A nanobody against a MafI family immunity protein

The surface that this nanobody covers on the MafI family immunity protein of Suttonella indologenes is formed by helices and neighbouring loops, where acidic and polar side chains lie among aromatic ones. The structures and the direction of every change in binding described here come from computation, and none has been confirmed by measurement.

Target sequence: MMIARIVRNLKIKNKLLFIFDKYKEQFSKTDLPYFINDEIELVEYGEYAIALENFCSNLYEFNVKIFQEDLEIIKECATLMKLKEETWNFIETI

Starting nanobody: QVQLQESGGGLVQPGGSLRLSCAASGTTSSLSGRGWYRQAPGKERELVASINRLGRIFYAESVEGRFTISRDNVKNTLYLQMNSLKPEDTAMYYCRDFKHNSWGQGTQVTVSS

Residues are numbered sequentially along each chain, not by an antibody scheme. At the start, the binder's CDR2 loop lies against target residues including E53, S57 and F90. Its CDR3 reaches the target's D31, Y60, F62 and N63, and its CDR1 backbone hydrogen-bonds to the target's E61. Every replacement is made in the binder, on the best design so far, and judged against that design.

The first design replaces K with N at position 99, in CDR3, and predicted affinity falls. The lysine rests on the target's Y60 and hydrogen-bonds to its backbone and to N63. Asparagine may be too short to do the same, though this variant cannot be placed reliably. K99 stays.

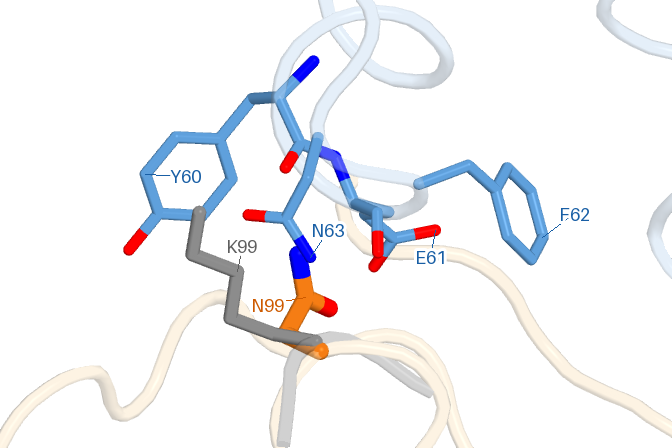
K (gray) to N (orange) at position 99, overlaid on the earlier pose, with target Y60, E61, F62 and N63 in blue. Here and below, any dashes link polar atoms that lie close in one sampled model; a bond that most other predictions lack is treated as absent in the text.

With L to F at position 54, in CDR2, predicted affinity rises. Leucine touches the target's E53 and S57; phenylalanine keeps these and extends to T87 and F90, suggesting that a flat ring fills the site better. Nearby, the binder's N52 and R53 gain contacts with target S57, and its R56 forms a salt bridge with target E53. F54 is carried forward.

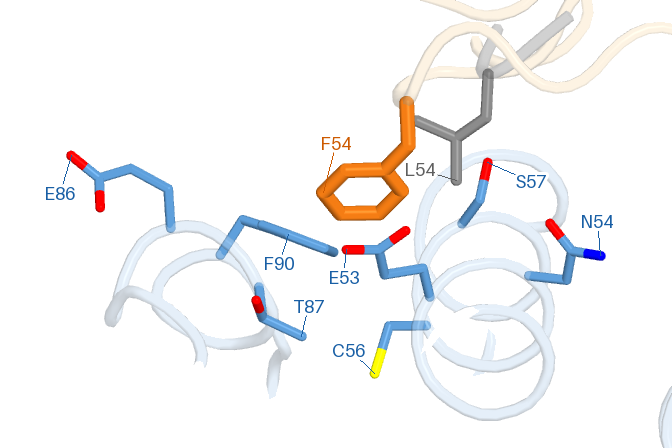
L to F at position 54, with target E53, S57, T87 and F90.

Replacing R with H at position 56 strengthens the modelled interaction. Arginine lies against the target's I50 and pairs with E53. Histidine keeps I50, exchanges the salt bridge for a hydrogen bond and also meets target N54. A compact polar ring seems to matter more here than a full positive charge, and H56 is kept.

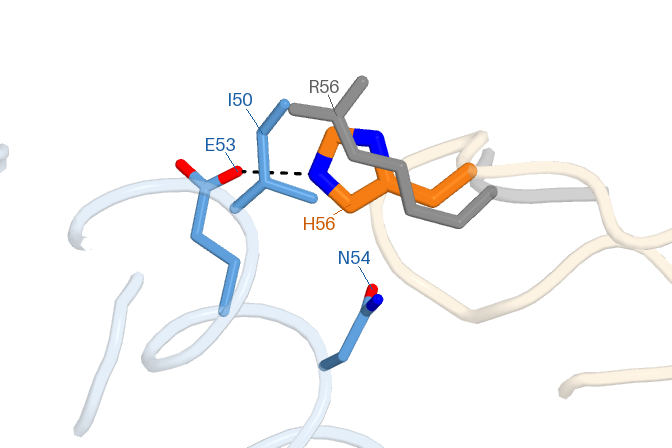
R to H at position 56, with target I50, E53 and N54.

The next design combines F to L at position 54 with F to L at position 98, and predicted affinity falls sharply. It gives up the CDR2 ring that reaches target T87 and F90, along with a CDR3 ring against target L32 and E61. No dependable pose emerges, and the loss cannot be divided between the replacements. Both are dropped.

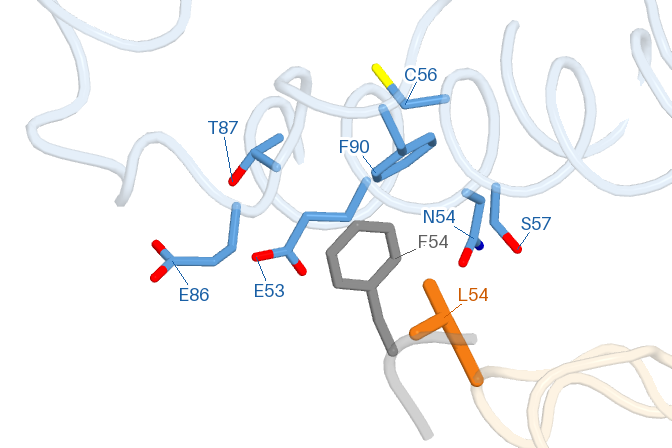
F to L at position 54, with target E53, S57, T87 and F90.

On changing F to Y at position 54, the modelled interaction gets much weaker. Tyrosine keeps the ring's partners and adds a hydrogen bond to the backbone of target T87, while the binder's R53 loses its backbone hydrogen bond to target S57. Accommodating the hydroxyl may be costly, but the contacts do not explain so large a loss. F54 remains.

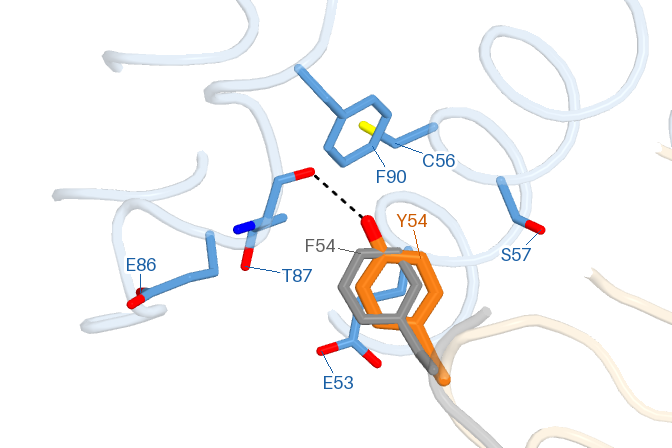
F to Y at position 54, with target E53, S57, T87 and F90.

H to Q at position 56 decreases predicted affinity greatly. Glutamine can form hydrogen bonds, but lacks the ring that histidine sets against target I50 and N54 while bonding to E53. Shape and rigidity may therefore count, although the variant's placement is uncertain. Histidine stays.

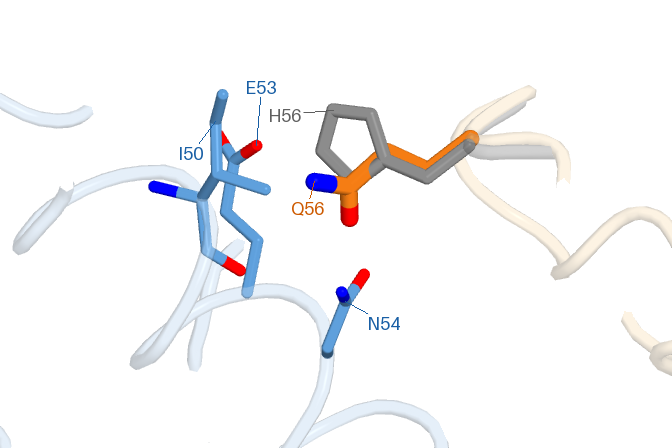
H to Q at position 56, overlaid on the earlier pose, with target I50, E53 and N54.

With N to D at position 52, predicted affinity falls steeply. The binder's asparagine hydrogen-bonds to target N54 and touches S57. Aspartate has nearly the same shape, but its side chain cannot donate a hydrogen bond and brings negative charge toward an acidic surface. Either could matter, and there is no trustworthy pose to decide. The replacement is discarded.

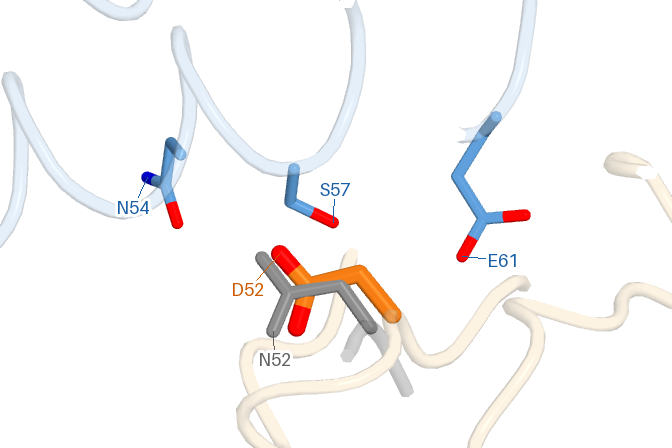
N to D at position 52, with target N54, S57 and E61.

Changing K to M at position 99 makes the modelled interaction far weaker. Methionine resembles the lysine stem that runs along target Y60, E61 and N63, but has no charged, hydrogen-bonding tip. Its own contacts are unresolved; the likely lesson is that length alone is insufficient. Lysine is retained.

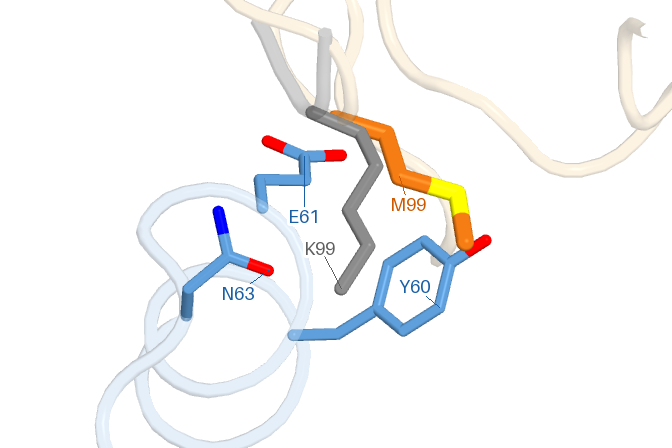
K to M at position 99, overlaid on the earlier pose, with target Y60, E61 and N63.

For N to S at position 52, predicted affinity decreases sharply. Serine may be too short to reach target N54 as asparagine does, though the model settles on no clear arrangement. Since serine is neutral, charge cannot explain both losses at this position, which points to the amide itself. N52 stays.

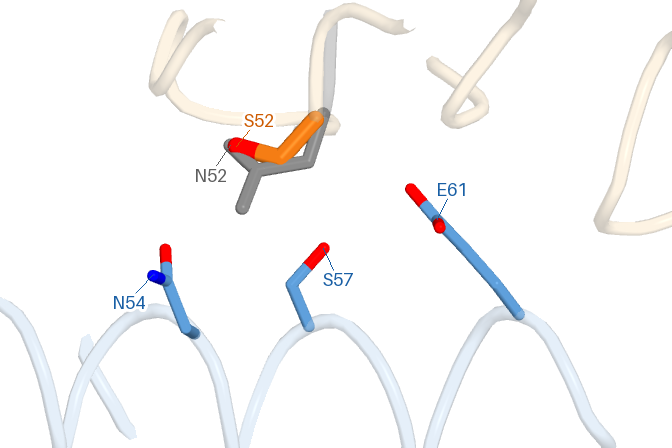
N to S at position 52, overlaid on the earlier pose, with target N54, S57 and E61.

F to W at position 54 brings a large fall in predicted affinity. The variant has no reliable pose, but tryptophan plausibly exceeds the space among target E53, S57, T87 and F90. With leucine apparently too small and tyrosine also disfavored, phenylalanine keeps its place.

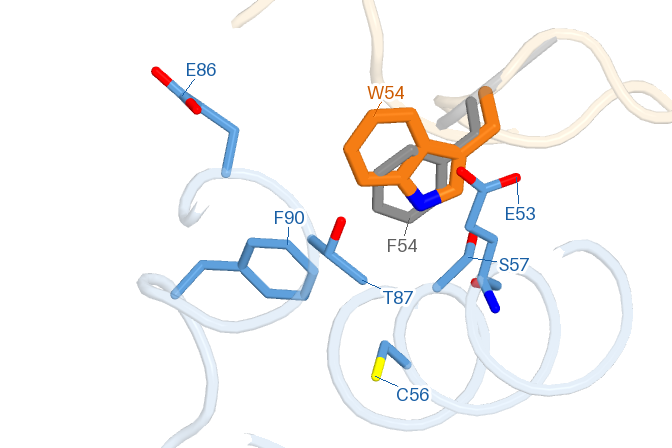
F to W at position 54, with target E53, S57, T87 and F90.

When R to M at position 53 accompanies H to Q at position 56, the modelled interaction gets much weaker. The binder's R53 lies on target F90 and makes backbone hydrogen bonds with S57 and E61; what the new residues touch is unclear. Q56 alone already causes a large loss, so this design says little about methionine. Neither replacement is kept.

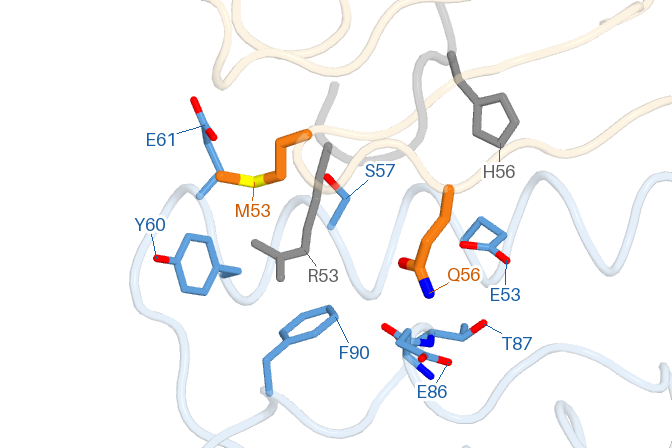
R to M at position 53 and H to Q at position 56, with target E53, S57, E61 and F90.

Pairing S to G at position 29 with F to P at position 54 lowers predicted affinity greatly. The binder's S29 only grazes target Y60, whereas its F54 is well packed. Proline removes that aromatic ring and constrains the backbone, and glycine may loosen CDR1. Their effects are not separated, the pose is uncertain, and both are set aside.

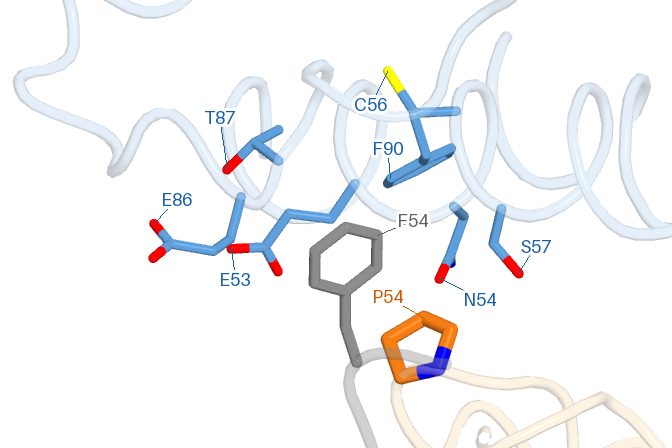
F to P at position 54, with target E53, S57, T87 and F90.

With S to D at position 32 and F to Y at position 98, predicted affinity increases. In CDR1, serine hardly meets target Y60 and E61, while aspartate hydrogen-bonds to Y60. In CDR3, the ring shifts from target L32 and E61 to P33 and F62. The new bond, the altered packing or both may be responsible, and both replacements go forward.

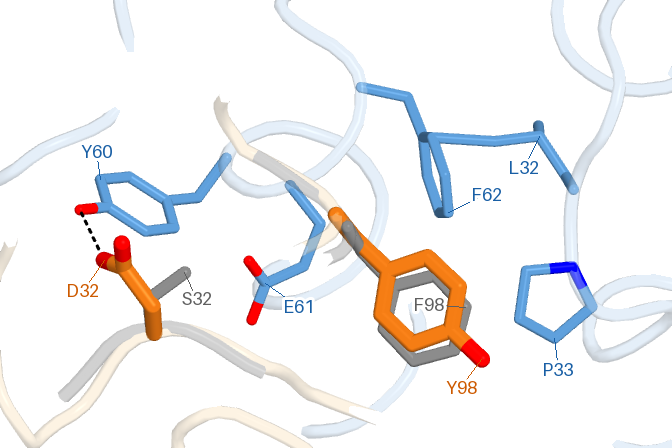
S to D at position 32 and F to Y at position 98, with target L32, P33, Y60, E61 and F62.

Replacing S with K at position 50 makes the modelled interaction stronger. Serine scarcely reaches target F35. Lysine lays its hydrocarbon stem on target L32 and F35 and forms a salt bridge with E61, and the binder's framework L47 joins the same hydrophobic patch. These gains appear to outweigh the loss of backbone hydrogen bonds from the binder's G33 and R53. K50 enters the best design so far.

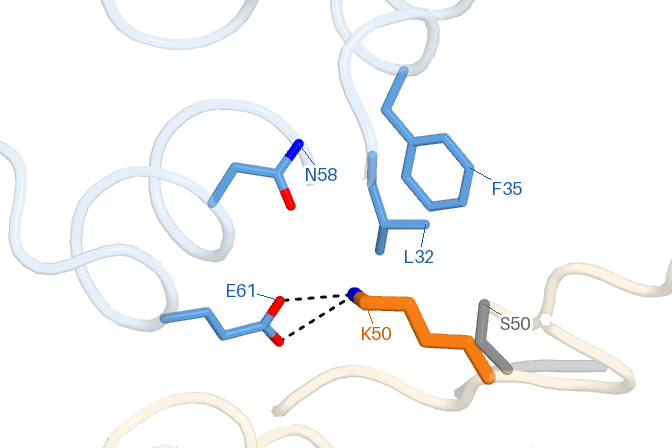
S to K at position 50, with target L32, F35, N58 and E61.

D to N at position 32 together with K to R at position 50 leaves predicted affinity about unchanged. Asparagine loses the hydrogen bond to target Y60, while arginine preserves lysine's contacts and adds a hydrogen bond to target N58. The effects may cancel, or each may be small. The binder keeps D32 and K50.

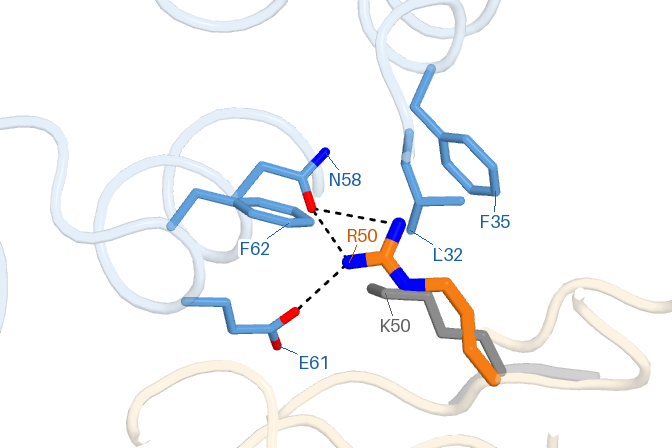
K to R at position 50, with target L32, F35, N58 and E61.

K to N at position 99 is tried again in this newer background, and predicted affinity falls sharply. Lysine packs against target Y60 and N63 and hydrogen-bonds to N63, whereas asparagine merely brushes Y60. The binder's neighbouring Y98 also loses touch with target F62. This supports the inference that position 99 needs reach as well as a polar tip, and lysine stays.

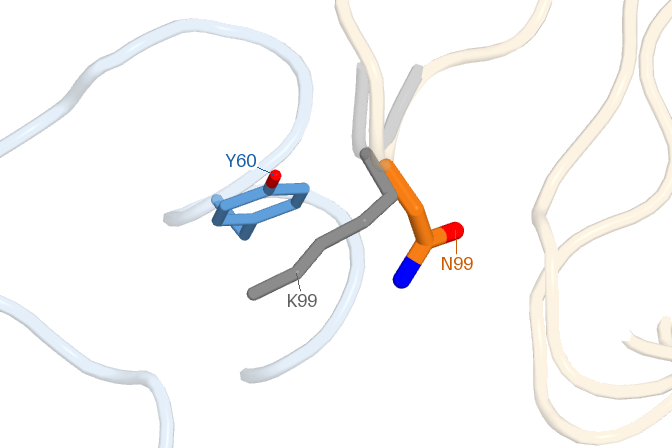
K to N at position 99, with the earlier binder overlaid on the new pose beside target Y60.

With Y to D at position 98, predicted affinity decreases. Tyrosine by now rests on target L32, E61 and F62. Aspartate retains only E61, placing like charges close together. Repulsion and lost packing probably outweigh the backbone hydrogen bonds regained elsewhere, and Y98 is retained.

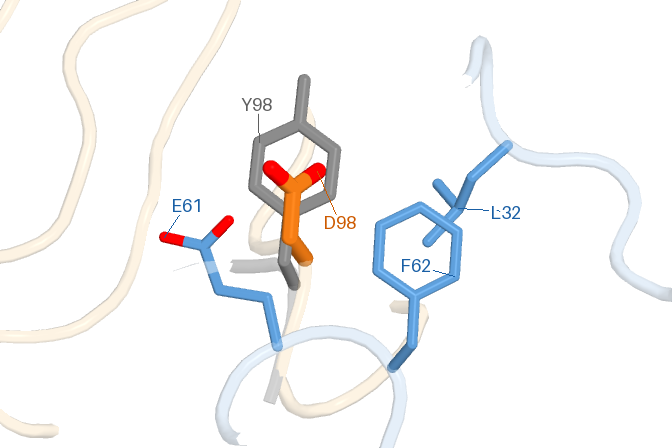
Y to D at position 98, with target L32, E61 and F62.

The best design overall carries S to D at position 32, S to K at position 50, L to F at position 54, R to H at position 56 and F to Y at position 98. Its predicted affinity is far higher than that of the starting nanobody, and its interface is modelled with confidence.

Final nanobody: QVQLQESGGGLVQPGGSLRLSCAASGTTSSLDGRGWYRQAPGKERELVAKINRFGHIFYAESVEGRFTISRDNVKNTLYLQMNSLKPEDTAMYYCRDYKHNSWGQGTQVTVSS

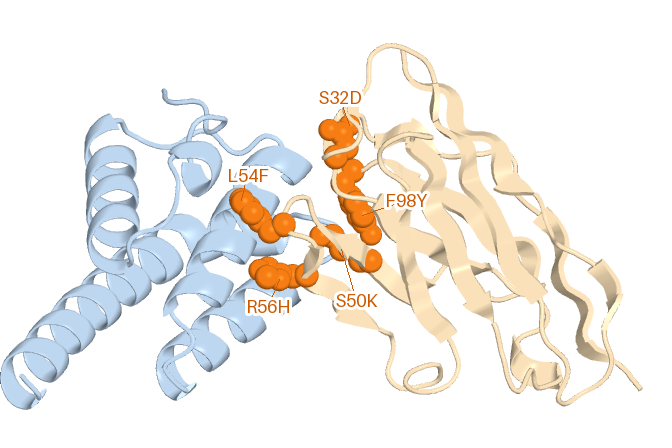
The whole final complex, with the target pale blue, the binder pale orange and the side chains that differ from the start as orange spheres.

Against this target, the predictions favor a closely fitted CDR2. Binder position 54 prefers phenylalanine against target E53, S57, T87 and F90. Position 56 prefers histidine beside target I50, E53 and N54, and position 52 an asparagine that bonds to target N54. Position 50 suits a long, positive side chain, lysine or possibly arginine, that covers target L32 and F35 and pairs with E61.

In CDR3, they favor an aromatic ring at position 98 and lysine at position 99, spanning the target's stretch from Y60 to N63. Aspartate at binder position 32 bonds to target Y60, though its predicted benefit is seen only together with Y98. The binder's L47, R53, F58 and R96 complete the modelled interface, the last by pairing with target D31, but none is tested alone. The predictions argue against smaller, bulkier or hydroxyl-bearing residues at position 54, acids at 52 and 98, and substitutes that keep only part of a side chain's character, such as serine at 52, glutamine at 56, and asparagine or methionine at 99.